Designing a minibinder against the ribosomal N-acetyltransferase YdaF

The starting design is a 63-residue minibinder that lays four strands against helices and loops of YdaF, a ribosomal N-acetyltransferase from Bacillales.

Target sequence: MWFKELETERLRLIEIGHHHAESLFEILSKDEVTKYDGIESLTLLEDARRLIDSFKSAYINKRGMRWGVILKDSGKFIGTVGLNQLSLANKRAEIGYEIHPEYWRKHLASEAVNEVLRYCFEELKLQRIAALTFKDNIASRNLLKKFGFKEEGSLRSYLFLREQSHDALVFSLLSIEYCQLRQQSVQGSNRF

Starting binder sequence: MRRNRRLKKVEFLYEYRDEDWFYQYFAVYYYDDRNRLFRVYVALYYHKGKVHFYPFYEEELPQ

Folding the sequences together gives this model.
Amino acid sequence: MWFKELETERLRLIEIGHHHAESLFEILSKDEVTKYDGIESLTLLEDARRLIDSFKSAYINKRGMRWGVILKDSGKFIGTVGLNQLSLANKRAEIGYEIHPEYWRKHLASEAVNEVLRYCFEELKLQRIAALTFKDNIASRNLLKKFGFKEEGSLRSYLFLREQSHDALVFSLLSIEYCQLRQQSVQGSNRF
Amino acid sequence: MRRNRRLKKVEFLYEYRDEDWFYQYFAVYYYDDRNRLFRVYVALYYHKGKVHFYPFYEEELPQ
Repeated sequence: MWFKELETERLRLIEIGHHHAESLFEILSKDEVTKYDGIESLTLLEDARRLIDSFKSAYINKRGMRWGVILKDSGKFIGTVGLNQLSLANKRAEIGYEIHPEYWRKHLASEAVNEVLRYCFEELKLQRIAALTFKDNIASRNLLKKFGFKEEGSLRSYLFLREQSHDALVFSLLSIEYCQLRQQSVQGSNRF
Repeated sequence: MRRNRRLKKVEFLYEYRDEDWFYQYFAVYYYDDRNRLFRVYVALYYHKGKVHFYPFYEEELPQ
């Protein structure tokens, strides 16, 4: 069984190895990144190694799949994107991502998410992709709406972080909705 | 106290290559001195002519 690496116009989505630990640590040690990730900022390089260990065990156990995001023109590791709570039996997963702040507002997260959604619906044949985000994470909410995710509600006191409980908004995208939007995009290619 | 492990089996899981990094992943099953069954995920990784052994996940399995 091979980890399926993916590719976009500007990105390679690769399997994460322990040799990526320093790059991952540099990204996830930043409070502005982890503020909305549902984790505390990392303080030790070993924490990044343990996180990579968890990605590997989740993949082996078929409970998740996480890609490293490599920018093609520089070869730089700029973030991650992937699936949590993967259930092949129930044909669902939860998508999550983070990008180094230096690369925000360049549509790179959007590009990575788009390719992972394609893989989920077209290759893994999943029926549902969920995403959880904080109310005040406007960028994430806008990205999810852009891909046609629908807000389903709020999980009250779902996360405990930085000594506080936080609600999480739940968004979802169904396979049929994904297919309809992709068909509309192709048909909406206009001559105006 | 001494850890007397009895190997039950080794199962190859998959391999992964990125540039000059090469990883092989295994599940190692063993019994401890109390006859409890464990499964350990192990990476063997190769870089610049060196090989490293790295266990990264362990759990006790029901019997």

Nothing here is measured: all structures and effects on binding are computed predictions.

Binder Leu13, Tyr25, Tyr41, Tyr54, Phe56 and Tyr57 lie along the target's helical stretch from Asp53 to Asn61. Binder Tyr14 and Tyr16 hydrogen-bond to target Glu15, while binder Asp18, Trp21 and Tyr23 gather around target His19. Each round makes substitutions in the best binder so far, called the template.

Round 1. The substitutions are Glu15→Met + Tyr23→Ser + Phe56→His. Binder Glu15 grazes target Trp2, Tyr23 hydrogen-bonds to target His18 and His19, and Phe56 rests on target Asp53, Lys56, Ser57 and Ile60. Predicted affinity decreases sharply relative to the template. No reliable pose emerges. Shortening one aromatic side chain and making another more polar may weaken separate patches, though their effects cannot be disentangled.

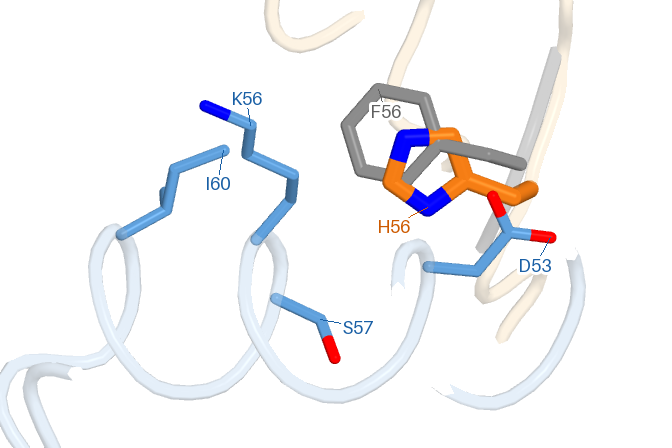
Phe56→His overlaid on the template's pose, with the old side chain gray, the new one orange, and target Asp53, Lys56, Ser57 and Ile60 blue. Dashes in these pictures mark polar contacts in a single prediction; only those that persist from model to model count as bonds in the text.

Round 2. Trp21→Leu + Tyr23→Ser + Tyr57→Ala replaces the second-strand rings that meet target His19 and a loop tyrosine lying on target Ser57. Against the template, the variant loses heavily on predicted affinity. It cannot be placed with confidence. Lost aromatic cover around target His19 is a plausible cause, but the loop change may contribute.

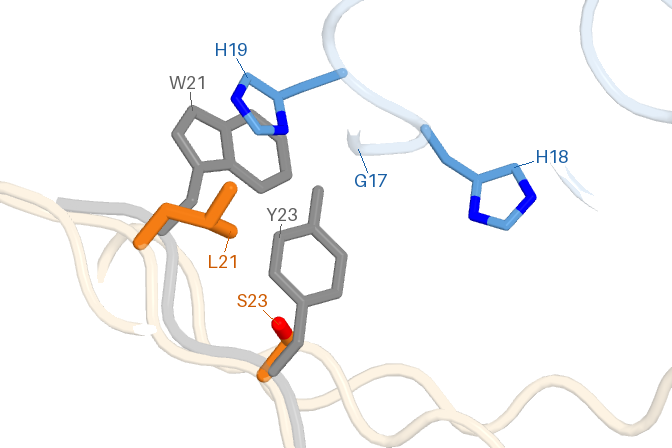
Tyr23→Ser + Trp21→Leu overlaid on the template's pose, beside target Gly17, His18 and His19.

Round 3. Tyr25→Val changes a second-strand residue that leans on target Lys56. The variant shows greatly reduced binding in the prediction, and its position on the target is uncertain. A tyrosine ring can lie along the hydrocarbon part of a lysine, and valine is probably too short to do the same here.

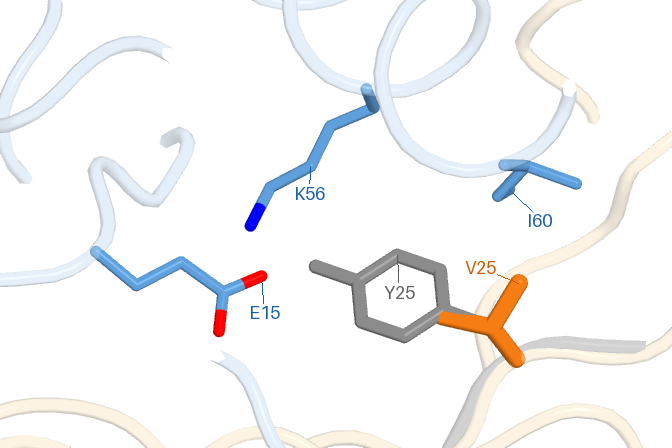
Tyr25→Val overlaid on the template's pose, near target Glu15, Lys56 and Ile60.

Round 4. Tyr25→Asn puts a polar amide in place of the same ring beside target Lys56. In this model, it appears to leave the binder far worse at binding, again without a dependable pose. Since neither a small hydrophobic residue nor a small polar one serves, the position likely needs tyrosine's reach, ring or hydroxyl.

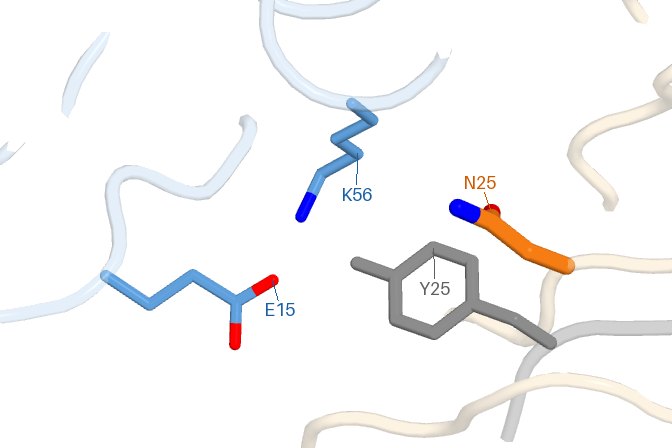
Tyr25→Asn with target Glu15 and Lys56.

Round 5. Next comes Asp18→Leu + Tyr25→Ile + Phe56→Tyr. Binder Asp18 hydrogen-bonds to target His19 and His20, and both rings touch target Lys56. Computed affinity falls far below the template's, and no convincing complex is found. Given rounds 3 and 4, losing Tyr25 could be explanation enough, so we learn little about the other substitutions.

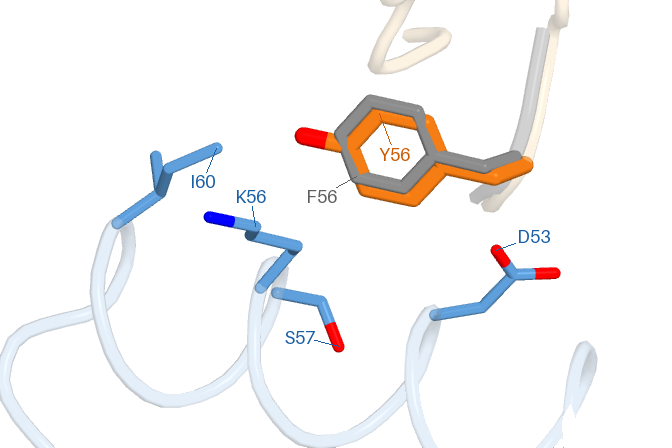
Phe56→Tyr overlaid on the template's pose, against target Asp53, Lys56, Ser57 and Ile60.

Round 6. Asp18→Ala removes the first-strand carboxylate that bonds to target His19 and His20. The variant roughly ties on predicted affinity, and the template is kept. Alanine only brushes target His19. The lost hydrogen bonds seem to be worth little, perhaps because water serves these polar groups equally well.

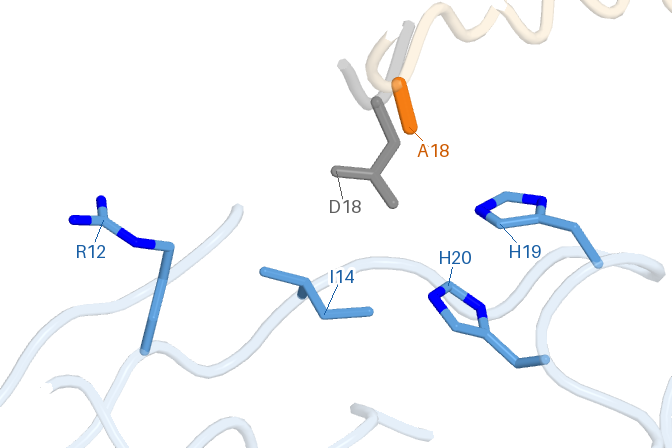
Asp18→Ala among target Arg12, Ile14, His19 and His20.

Round 7. Glu15→Leu + Phe56→Asp + Tyr57→Asn alters a faint contact with target Trp2 and the neighboring rings that lie around target Ser57. The variant shows much weaker predicted binding, with no trustworthy pose. Aspartate at binder position 56 gives up a broad nonpolar surface and may repel target Asp53, although it is not tested alone.

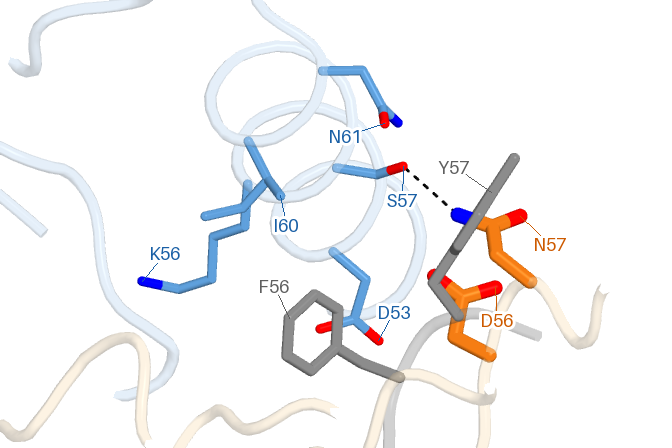
Phe56→Asp + Tyr57→Asn with target Asp53, Lys56, Ser57, Ile60 and Asn61.

Round 8. Consider Tyr16→Asp + Asp18→Tyr + Arg39→Ile. Binder Tyr16 bonds to the backbone of target Glu15, Asp18 bonds to target His19 and His20, and Arg39 just reaches target Asn61. In this model, the combination appears to leave the binder much worse at binding. Its placement is unresolved, so contacts offer no explanation, though a new negative charge near target Glu15 could be unfavorable.

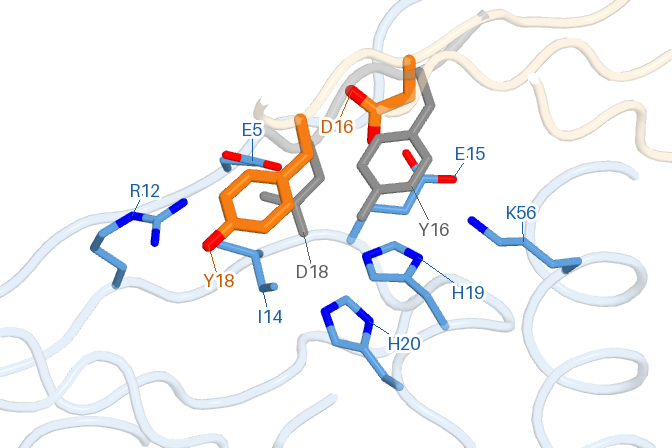
Tyr16→Asp + Asp18→Tyr overlaid on the template's pose, near target Glu5, Arg12, Ile14, Glu15, His19 and His20.

Round 9. Glu15→Gln + Asp18→His + Tyr57→Gln replaces the acids near target Trp2 and His19, along with the ring on target Ser57. Predicted affinity increases, and the variant becomes the template. Binder His18 hydrogen-bonds to target Glu5 and lies against target Arg12 and Ile14. Binder Gln57 meets target Asp53 and bonds to target Ser57, while Gln15 skims target Met1. Elsewhere, binder Tyr16 gains a bond to target Glu5 and Tyr45 reaches target His18, but Tyr41 and Phe56 lose some packing on the helix. The new polar contacts may drive the gain, which belongs to the set as a whole.

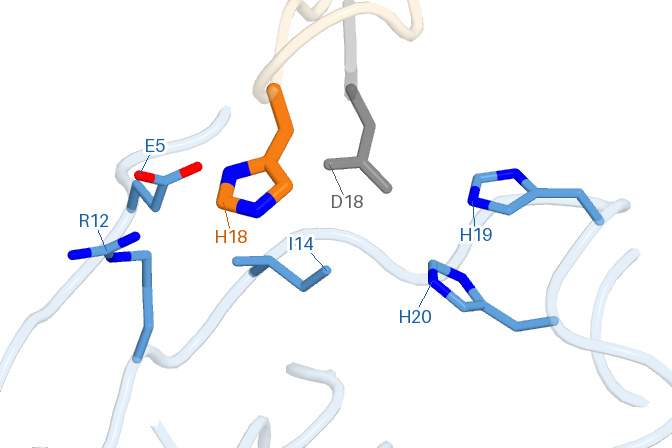
Asp18→His with target Glu5, Arg12, Ile14, His19 and His20.

Round 10. The substitutions are Leu13→His + Tyr23→Arg + Ala43→Gln. Binder Leu13 sits on target Ile60, Tyr23 engages the target from Gly17 to His19, and Ala43 lightly touches target His18. The variant loses to the template by a wide margin on computed affinity, and no clear pose results. Polar replacements may spoil hydrophobic packing, or the longer side chains may crowd the interface.

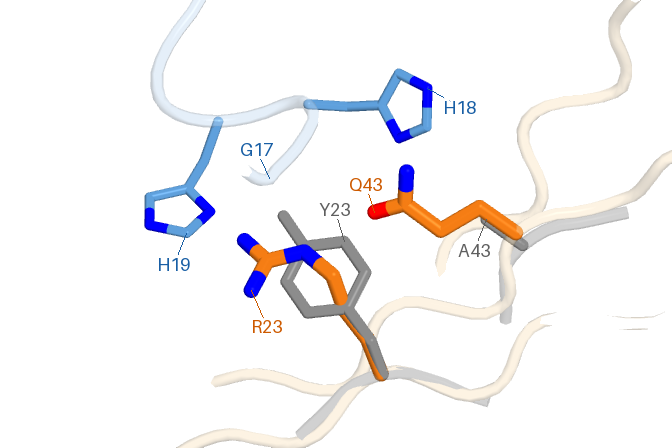
Tyr23→Arg + Ala43→Gln overlaid on the template's pose, beside target Gly17, His18 and His19.

Round 11. Now take Tyr16→Ala + His52→Tyr + Gln57→Tyr. Binder Tyr16 contacts target Phe3, Glu5, Ile14 and Glu15. Binder His52 has no lasting partner on the target, and Gln57 meets target Asp53 and Ser57. The variant shows greatly improved predicted binding and becomes the template. Ala16 still touches target Glu15, Tyr52 makes no consistent contact, and Tyr57 only grazes target Ser57. Binder Tyr14 gains packing against target Phe3 and Ile60, and Gln15 forms a backbone-to-backbone hydrogen bond with target Met1. Meanwhile, Tyr23 loses its bonds to the target backbone and Tyr41 leaves target Ser57. Removing bulk at position 16 may let the target's N-terminal segment settle beside the first strand, but that substitution is not isolated.

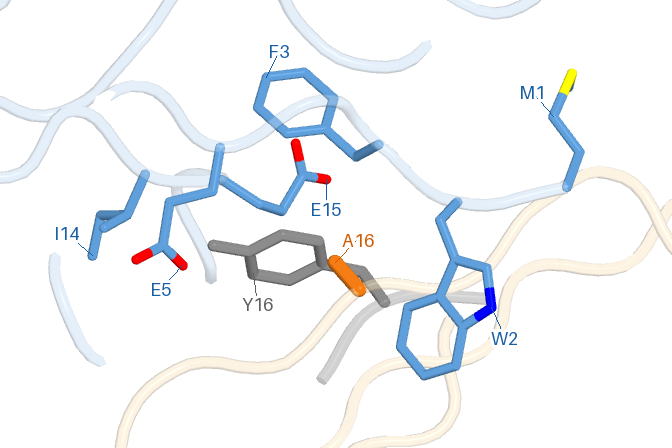
Tyr16→Ala with target Met1, Trp2, Phe3, Glu5, Ile14 and Glu15.

Round 12. Ala16→Trp + His18→Trp + Tyr41→Asn changes residues resting, respectively, on target Glu15, on target Arg12 and Ile14, and on target Ile60. In this model, the binder appears far worse at binding. Trp16 extends to target Ile16 and Gly17, and Trp18 to target Glu5, while Asn41 scarcely reaches target Ile60. Binder Tyr23 and Tyr54 regain hydrogen bonds, yet Tyr14 leaves target Met1 and Phe3, and Gln15 loses its backbone bond to target Met1. The added contacts apparently cannot repay what is lost at the target's N-terminus and helix.

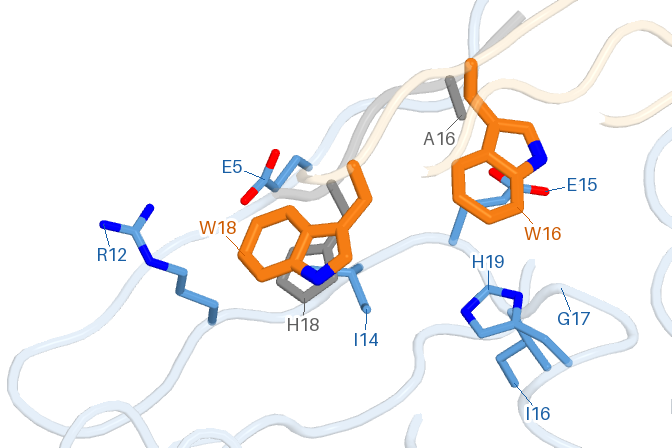
His18→Trp + Ala16→Trp with target Glu5, Arg12, Ile14, Glu15, Ile16 and Gly17.

Round 13. Tyr57→Gln exchanges the loop ring that now only skims target Ser57. Predicted affinity increases over the template, and the substitution is carried forward. Gln57 rests against target Asp53 and hydrogen-bonds to target Ser57. Binder Tyr23 also gains a bond to the backbone of target Glu15, and Tyr54 reaches target Arg49. A flexible amide seems to suit this polar patch, which suggests that the gain in round 11 comes despite its Gln57→Tyr.

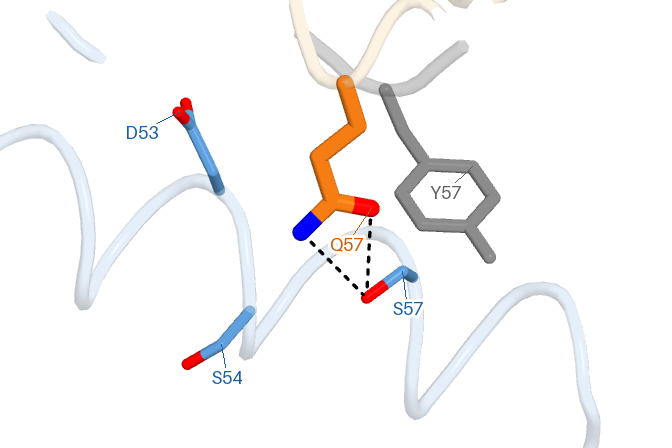
Tyr57→Gln with target Asp53, Ser54 and Ser57.

Round 14. Tyr41→Met replaces the third-strand ring lying on target Ile60. Against the template, the variant loses on predicted affinity. Methionine touches the same residue, so contacts alone do not explain the drop. A rigid, flat ring may cover the isoleucine better than a flexible chain does.

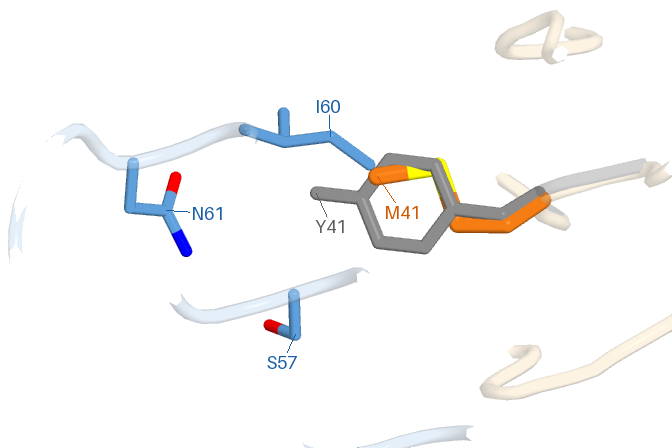
Tyr41→Met with target Ser57, Ile60 and Asn61.

Round 15. His18→Asp swaps out the binder histidine that bonds to target Glu5 and lies on target Arg12 and Ile14. The variant shows essentially unchanged predicted binding, so the template stands. Asp18 keeps contact with target Ile14 and forms a salt bridge with target Arg12. Binder Arg17 now forms one with target Glu5, and binder Glu19 touches target Arg12. One polar network appears to stand in for another.

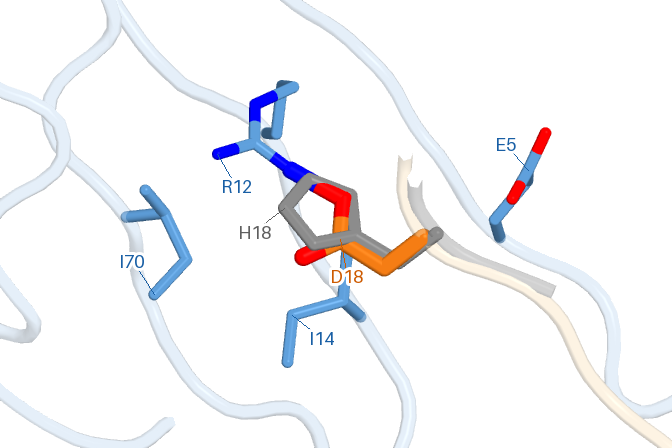
His18→Asp with target Glu5, Arg12, Ile14 and Ile70.

Round 16. The substitutions are Gln15→Glu + His18→Asp + Trp21→Tyr. Binder Gln15 pairs its backbone with target Met1 and Phe3 and leans on target Trp2. Binder His18 meets target Glu5, Arg12 and Ile14, and binder Trp21 covers target His19. In this model, the combination appears to leave the binder far worse at binding. Binder Glu15 and Tyr21 retain their predecessors' contacts, Asp18 keeps only target Ile14, and Tyr54 leaves target Arg49. These small shifts hardly explain so large a drop. Since His18→Asp alone is neutral, suspicion falls on the added negative charge, the smaller ring at position 21, or both.

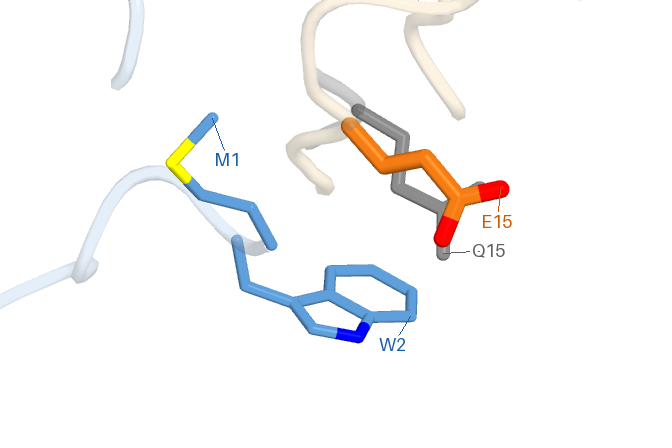
Gln15→Glu with target Met1 and Trp2.

The best design overall is the template from round 13, which is predicted to bind far better than the start. It carries Glu15→Gln + Tyr16→Ala + Asp18→His + His52→Tyr + Tyr57→Gln, and its interface is modelled with confidence.

Final binder sequence: MRRNRRLKKVEFLYQARHEDWFYQYFAVYYYDDRNRLFRVYVALYYHKGKVYFYPFQEEELPQ

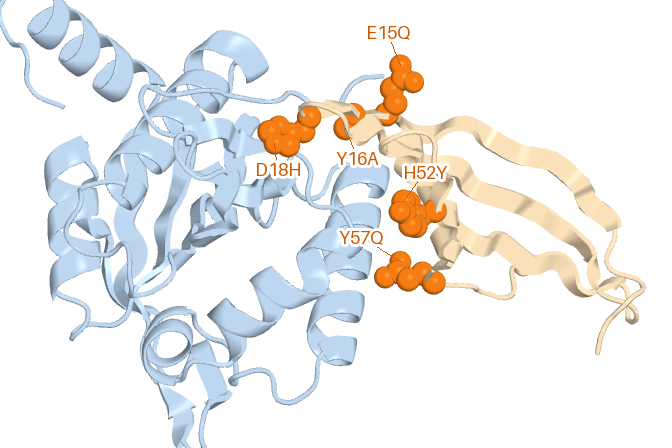
The whole final complex, with the target pale blue, the binder pale orange, and side chains that differ from the start as orange spheres.

For this target, the predictions favor a sheet faced with aromatic side chains. The clearest evidence is for binder Tyr25, which spans target Glu15 and Lys56, and binder Tyr41, on target Ile60. Binder Trp21 and Tyr23 around target His19, and Leu13 and Phe56 on the helix, also look worth keeping, although they are changed only in combinations. Binder Tyr14, Phe22, Tyr45 and Tyr54 extend the modelled interface but are never varied.

At the edges, the predictions favor glutamine over tyrosine at binder position 57, facing target Asp53 and Ser57. Less directly, they favor a neutral Gln15 and a small Ala16, with the first strand paired to the target's N-terminal backbone. Binder position 18 accepts histidine or aspartate, and alanine in the starting design, while any role for Tyr52 remains unexplained. The predictions argue against small residues at position 25 and methionine at 41 and, more tentatively, against bulk at 16, acids at 15, 16 or 56, and removing several interface rings at once.